The target is a Mn-dependent transcriptional regulator from Synergistales.

Target sequence: MSGLTPRKEDYLKTIFKLSERNKAVRIKDIAQVMGVRAPTVVGIIAMLKEDGYVNQEPYGYLELTDMGREKAKALIQREQLINRFFEYVLELPSKEAKENACAIEHYISPSCLDRFVAFIEFLHTCPYDKPKFLEHFRQFVSTGNGSACVTCCSCDMYKKDEGSN

Starting binder sequence: NELRSFQQTVVLQLFEFRDAPDLVRKLLAIYREARRRVRADPESEAAIVAEFRPRADKAVAEYRAANQ

Predicted complex (target, then binder):
């Protein structure tokens, strides 16, 4: 199927992030970031090489293949989307938002992610400078009172910015 | 899928530029026009998205230049 376990996904993202910092990526660098010992990293790298995501240079430096680079970028973007949703839509503290994003990102199906993205876009369909729905949601969270949305006609369901999209 | 990836990029930009409503509105308009074009001609999706991504990049660059 996808061929990547959550652990492989985390390693692939780590290799990408390290490679963006212009340094040759070595087993020890990955081990330090992942908080594991080198033999563990060697085993995961061997699997990523088998999957076609990573190449290992003669000196032991690691390099992402084009397929590996594209996959890593997509995984990082998925993580960022979920993290931003938790942080800015649900208003979780930054640390908690990141922890929860990391905990669940591997298990979100592509279609579920599409719905996260569509929902965020939908929230910005509101014709106001700021999505009033989010303001009312935040008020609801703080007071338990949902009547702000009912008494406010800010979200007019028939009104689209320039008409149909 | 190019349109899907473009939508994800734009949504992340909505978060980044949430305090700039004019830019947010412009970015959404750019993405939605690309989506409309792709719906009308799905086989040209990659070419259409390639036409619109630079417009989004330019909008962001112009905003950043104006707000230094």
């Amino acid at each position: 199927m996808s061929g990547l376990t959550p652990r492989k996904e985390d390693y692939l993202k780590t290799i990408f992030k390290l490679s963006e910092r212009n340094k040759a990526v070595r087993i020890k660098d990955i081990a330090q970031v992942m908080g594991v010992r080198a033999p563990t990293v060697v085993g995961i790298i061997a699997m990523l090489k088998e999957d076609g995501y990573v190449n290992q240079e003669p000196y032991g430096y690691l390099e992402l293949t084009d397929m590996g680079r594209e996959k890593a970028k997509a995984l990082i973007q998925r993580e960022q989307l979920i993290n931003r949703f938790f942080e800015y839509v649900l208003e979780l503290p930054s640390k908690e938002a990141k922890e929860n994003a990391c905990a669940i990102e591997h298990y979100i199906s592509p279609s579920c992610l599409d719905r996260f993205v569509a929902f965020i876009e939908f929230l910005h369909t509101c014709p106001y400078d700021k999505p009033k729905f989010l303001e009312h949601f935040r008020q609801f969270v703080s007071t338990g009172n949902g009547s702000a949305c009912v008494t406010c006609c800010s979200c007019d369901m028939y009104k689209k910015d320039e008409g149909s999209n | 899928n190019e349109l899907r990836s473009f939508q994800q990029t734009v949504v992340l930009q909505l978060f980044e530029f949430r305090d700039a409503p004019d830019l947010v509105r412009k970015l959404l308009a750019i993405y939605r026009e690309a989506r409309r074009r792709v719906r009308a001609d799905p086989e040209s999706e990659a070419a259409i998205v390639a036409e619109f991504r630079p417009r989004a990049d330019k909008a962001v660059a112009e905003y950043r230049a104006a707000n230094q």

Every structure here, and every gain, loss or tie in binding, is computed rather than measured.

## Variant 1: R36E

After R36E, the predicted affinity is about the same. Neither arginine nor glutamate keeps a steady hold on the target from this spot on the binder's second helix, which probably explains why the charge reversal is tolerated. The starting design remains the reference, the best so far.

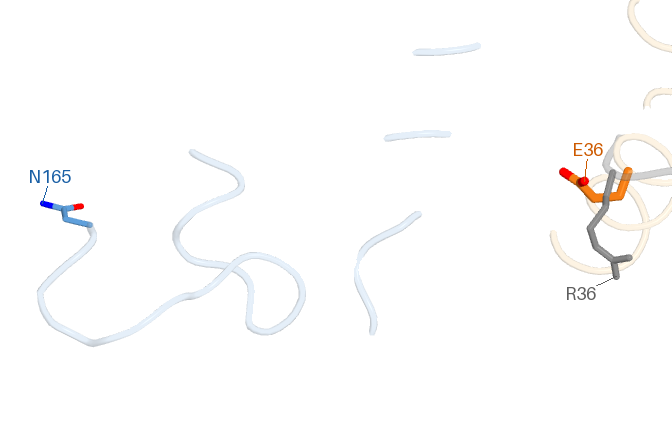
R36E with target Asn165, showing the old side chain in gray, the new one in orange and the target in blue. Throughout, dashed lines are the polar contacts of just the one model drawn; the description keeps to bonds found in a majority of the models.

## Variant 2: R35S

Here R35S sharply lowers predicted binding. Binder Arg35, on helix 2, forms a salt bridge with target Glu121. Serine is short and uncharged, and the variant has no reliable bound structure, suggesting that this charge pair is an anchor. Arg35 stays.

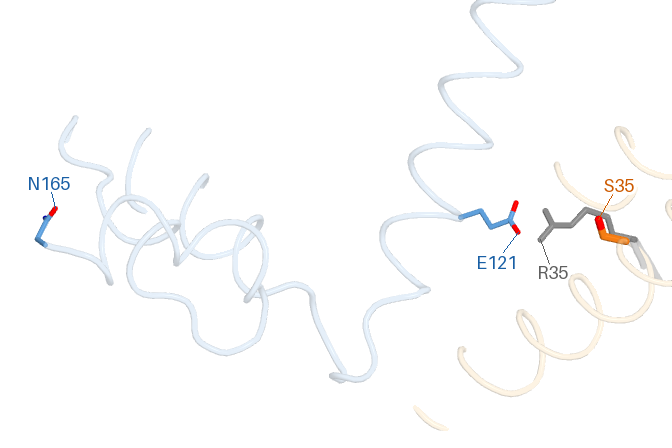
R35S with target Glu121 and Asn165.

## Variant 3: R39N

In this binder, R39N leaves modelled binding essentially unaltered and is not kept. Farther along helix 2, neither the old arginine nor the new asparagine consistently reaches the target, so there seems little to gain or lose.

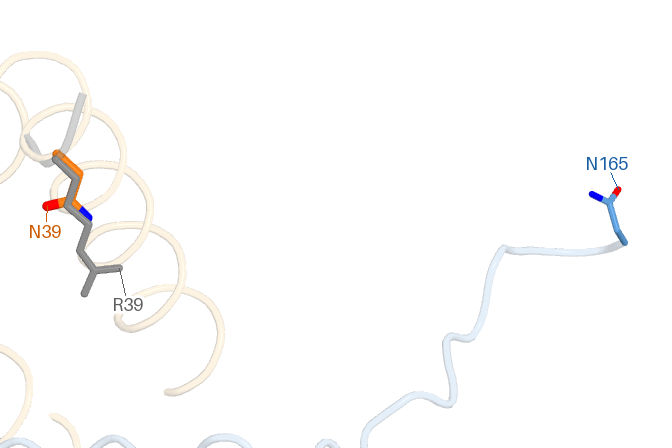
R39N with target Asn165.

## Variant 4: R25H

After R25H, the computed affinity is roughly unchanged. Histidine gives up helix 2's salt bridge to target Asp129. Binder Arg4 also loses its hydrogen bond to the backbone of target Pro110, and binder Phe15 leaves target Val89. These contacts appear dispensable, though the reference keeps Arg25.

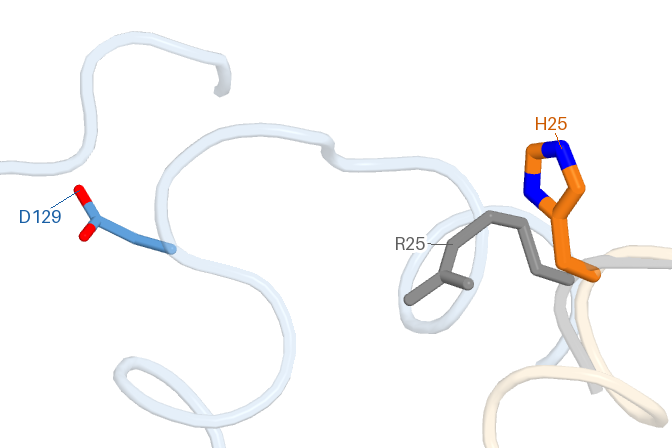
R25H with target Asp129.

## Variant 5: Q7Y

Here Q7Y keeps predicted binding about steady. On helix 1, binder Gln7 rests against target Val117 and hydrogen-bonds to Glu121. Tyrosine does both and also leans on Glu121. Elsewhere, binder Val24 meets target His124, but binder Gln8 loses its hydrogen bond to target Gln77, and binder Phe15 leaves target Val89. The changes may cancel out, and Gln7 stays.

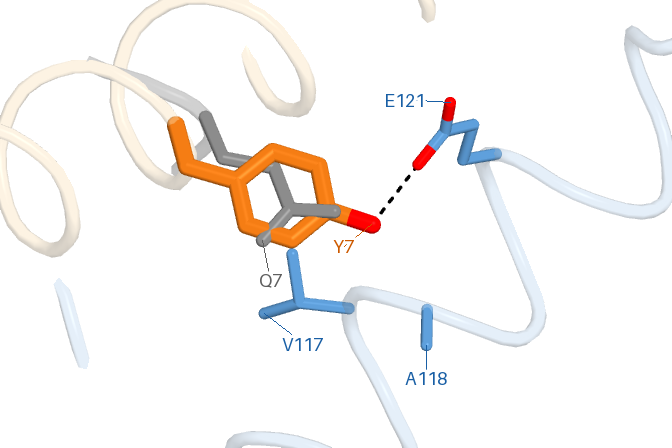
Q7Y with target Val117, Ala118 and Glu121.

## Variant 6: V11N

In this binder, V11N greatly reduces expected binding and is dropped. Binder Val11, on helix 1, nestles against a hydrophobic patch of target Leu81, Val117 and Ile120. With asparagine, no convincing complex emerges. Burying a polar amide there probably strips away its water without offering replacement hydrogen bonds.

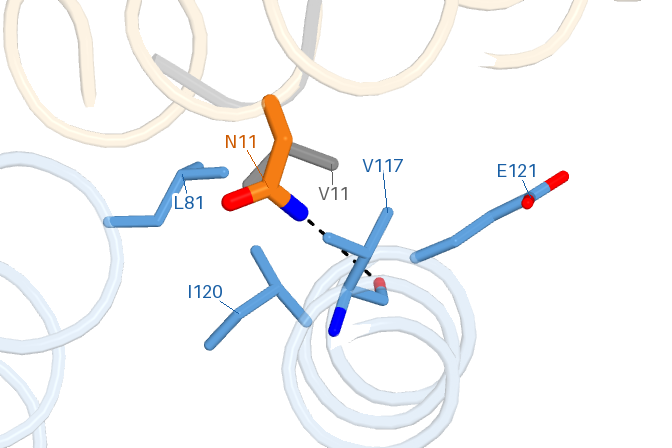
V11N with target Leu81, Val117, Ile120 and Glu121.

## Variant 7: L12V/L14V/R32K

After L12V/L14V/R32K, the predicted affinity is far lower, and the binder's placement becomes uncertain. In the reference, Leu12 on helix 1 covers target Gln77, Gln80 and Leu81, while binder Leu14 meets target His124. Arg32, on helix 2, forms a salt bridge with target Glu121 and a hydrogen bond with Thr125.

Valine has less reach than leucine and suits helices less well, while lysine lacks arginine's broad hydrogen-bonding tip. Any of these could contribute, and none is kept.

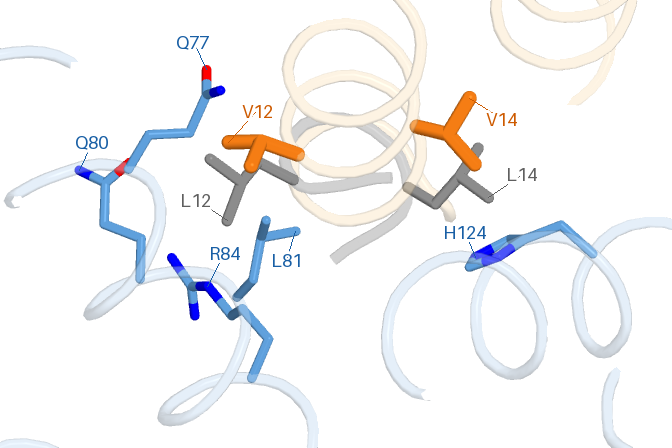
L12V/L14V with target Gln77, Gln80, Leu81, Arg84 and His124.

## Variant 8: F15M

Here F15M raises predicted binding, giving a new reference. Binder Phe15, on helix 1, lies against target Arg84, Tyr88, Val89 and Ile120, and methionine retains all but Val89. Binder Val24 gains contact with target His124 and binder Leu28 with target Glu121, while binder Val11 leaves target Leu81. A flexible hydrophobic chain may let the helices settle more comfortably than a rigid ring does.

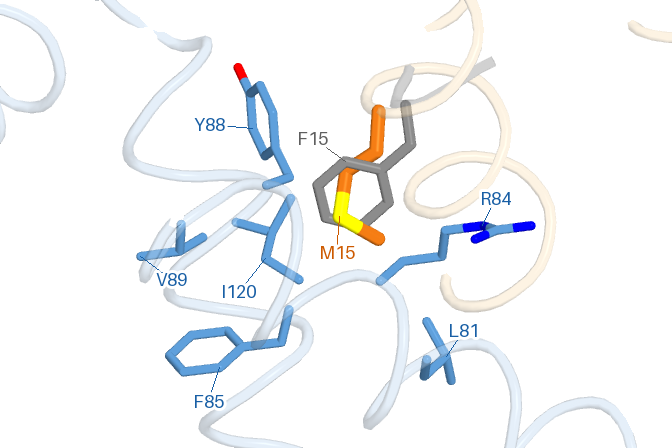
F15M with target residues including Arg84, Tyr88, Val89 and Ile120.

## Variant 9: R4K

In this binder, R4K reduces computed binding. Early in helix 1, lysine preserves the salt bridge to target Asp114, but loses arginine's packing against that residue and its hydrogen bond to the backbone of target Pro110. Since that bond also vanishes with R25H at no evident cost, the packing may matter more. Arg4 stays.

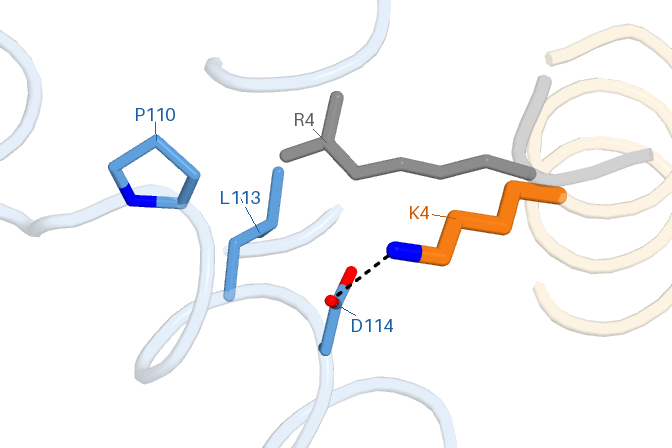
R4K with target Pro110, Leu113 and Asp114.

## Variant 10: V11K/V24M/R25L

After V11K/V24M/R25L, the modelled affinity is much lower, with no dependable binding arrangement. In the reference, binder Val11 touches target Val117, Ile120 and Glu121. On helix 2, Val24 meets target His124, and binder Arg25 engages target Asp129 and the backbone of Pro127.

Given V11N, a charged lysine in the hydrophobic patch is the likeliest culprit, although this variant cannot separate the mutations. All are discarded.

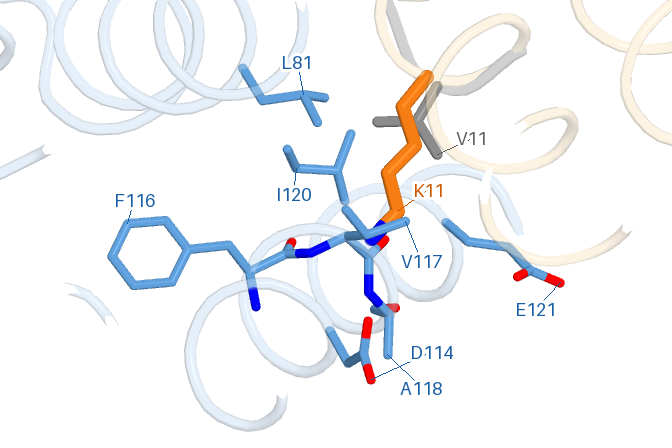
V11K, laid onto the earlier design's pose, with target residues including Leu81, Val117, Ile120 and Glu121.

## Variant 11: R32M

Here R32M steeply lowers predicted binding and leaves no trustworthy complex. Methionine could mimic the way binder Arg32 lies along target Glu121, but cannot replace the salt bridge to it or donate a hydrogen bond to target Thr125. Those polar links appear important, and Arg32 stays.

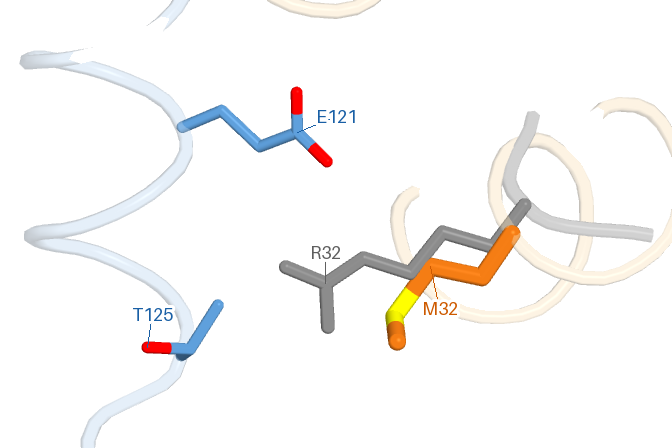
R32M with target Glu121 and Thr125.

## Variant 12: T9Q

In this binder, T9Q reduces expected binding, so the reference stands. Thr9, on helix 1, hydrogen-bonds to target Gln77, whereas glutamine only grazes it. Binder Leu28 also loses contact with target Glu121. The longer side chain may place its polar end poorly for bonding.

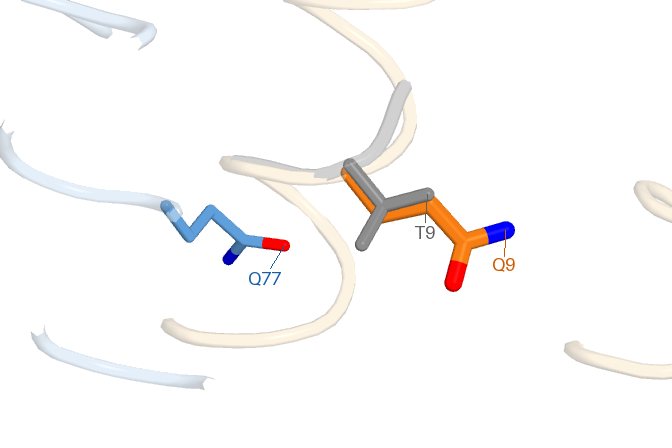
T9Q with target Gln77.

## Variant 13: L28Y

After L28Y, the predicted affinity is far lower. Binder Leu28, on helix 2, sits against target Glu121 and His124. Tyrosine adds a hydrogen bond to Glu121 but abandons His124. Binder Pro21, Val24 and Arg32 also lose their packing against target Asp129, His124 and Glu121, respectively. The larger ring seems to unsettle the helix's fit, and Leu28 stays.

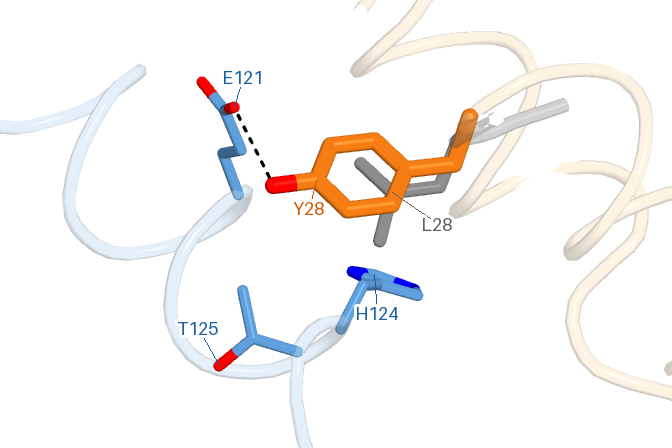
L28Y with target Glu121, His124 and Thr125.

## Variant 14: S5L/T9Q/V11A

Here S5L/T9Q/V11A raises modelled binding, and these helix 1 mutations all enter the reference. Where binder Ser5 only brushes target Gln77, Leu5 makes a backbone hydrogen bond with it. Gln9 again gives up threonine's bond to that target residue.

Binder Ala11 keeps contact with target Ile120 but lets go of Val117 and Glu121. Binder Leu14 now also reaches Ile120, while binder Arg4 loses its packing against target Asp114. A smaller nonpolar residue at position 11 may let the helix sit closer, but no single mutation can take the credit. T9Q, unfavorable alone, may simply be a passenger.

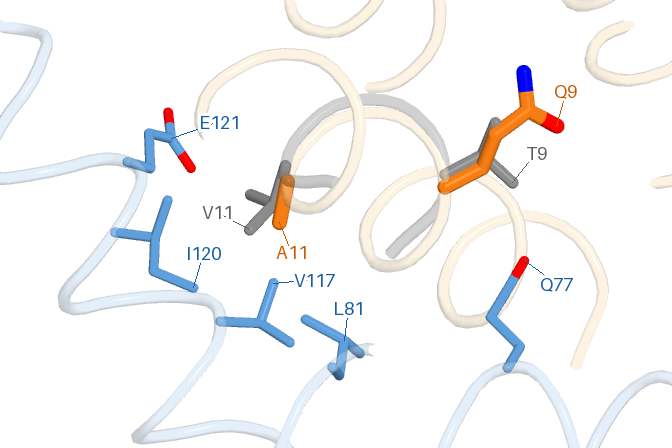
T9Q/V11A with target Gln77, Leu81, Val117, Ile120 and Glu121.

## Variant 15: Q8Y/L12F/D19W

In this binder, Q8Y/L12F/D19W strongly reduces predicted binding and is set aside. On helix 1, Tyr8 trades glutamine's hydrogen bond to target Gln77 for one to Asp114, and adds contact with target Leu113 and Val117. Binder Phe12 keeps leucine's partners except target Gln77, and binder Ala11 gains target Val117.

In the binder's loop, Trp19 forfeits aspartate's salt bridge to target Lys130, and binder Arg18 ends up near the similarly positive target Arg84. Lost pairings and repulsion may outweigh the added packing, though the blame cannot be divided among the mutations.

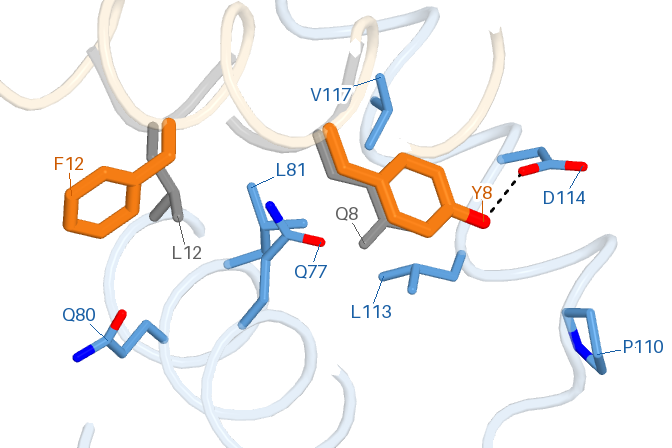
Q8Y/L12F with target residues including Gln77, Gln80, Leu81, Leu113, Asp114 and Val117.

## Variant 16: Y31M

After Y31M, the computed affinity is much higher, and the variant becomes the reference. On helix 2, Tyr31 hardly reaches target Glu121, whereas methionine settles against it. Helix 1 responds too: Gln8 gains target Leu113 and Val117, and binder Ala11 picks up Val117 as binder Gln7 releases it. Replacing the bulky ring plausibly lets both helices fit more snugly.

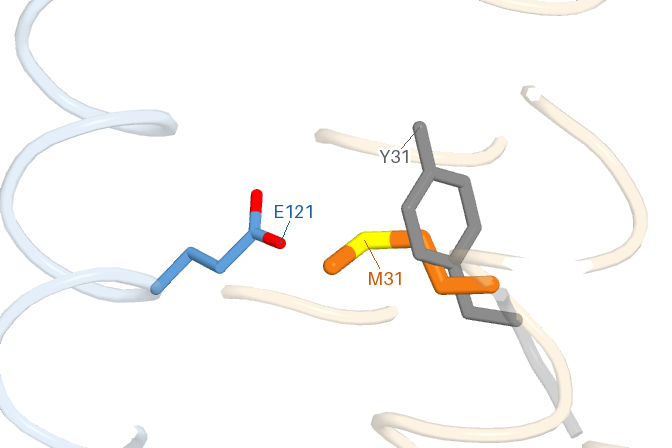
Y31M with target Glu121.

## What this target wants

The best design overall is variant 16, which carries S5L/T9Q/V11A/F15M/Y31M and is predicted to bind far better than the starting binder.

Final binder sequence: NELRLFQQQVALQLMEFRDAPDLVRKLLAIMREARRRVRADPESEAAIVAEFRPRADKAVAEYRAANQ

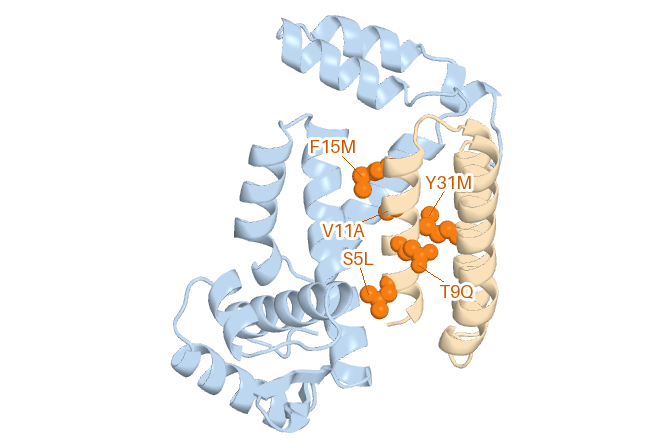
The final complex, with the target in pale blue, the binder in pale orange and side chains that differ from the start as orange spheres.

On binder helix 1, the predictions favor a largely nonpolar face over target Leu81, Val117 and Ile120, extending toward Tyr88 and His124. That means a small hydrophobic residue at position 11, alanine or valine, and methionine over phenylalanine at 15. Binder Leu5, Gln8, Leu12 and Leu14 fill out this surface, though none is tested alone. At position 4, arginine is preferred to lysine opposite target Asp114.

On helix 2, they favor Arg32 and Arg35 paired with target Glu121, a flexible Met31 against that same glutamate, and binder Leu28 against target His124. Binder positions 7, 25, 36 and 39 tolerate the substitutions tried.

The predictions argue against polar or charged residues at binder position 11, neutral replacements at 32 or 35, and tyrosine at 28 or 31. They also suggest that a new hydrogen bond is a poor bargain when it costs the surrounding fit.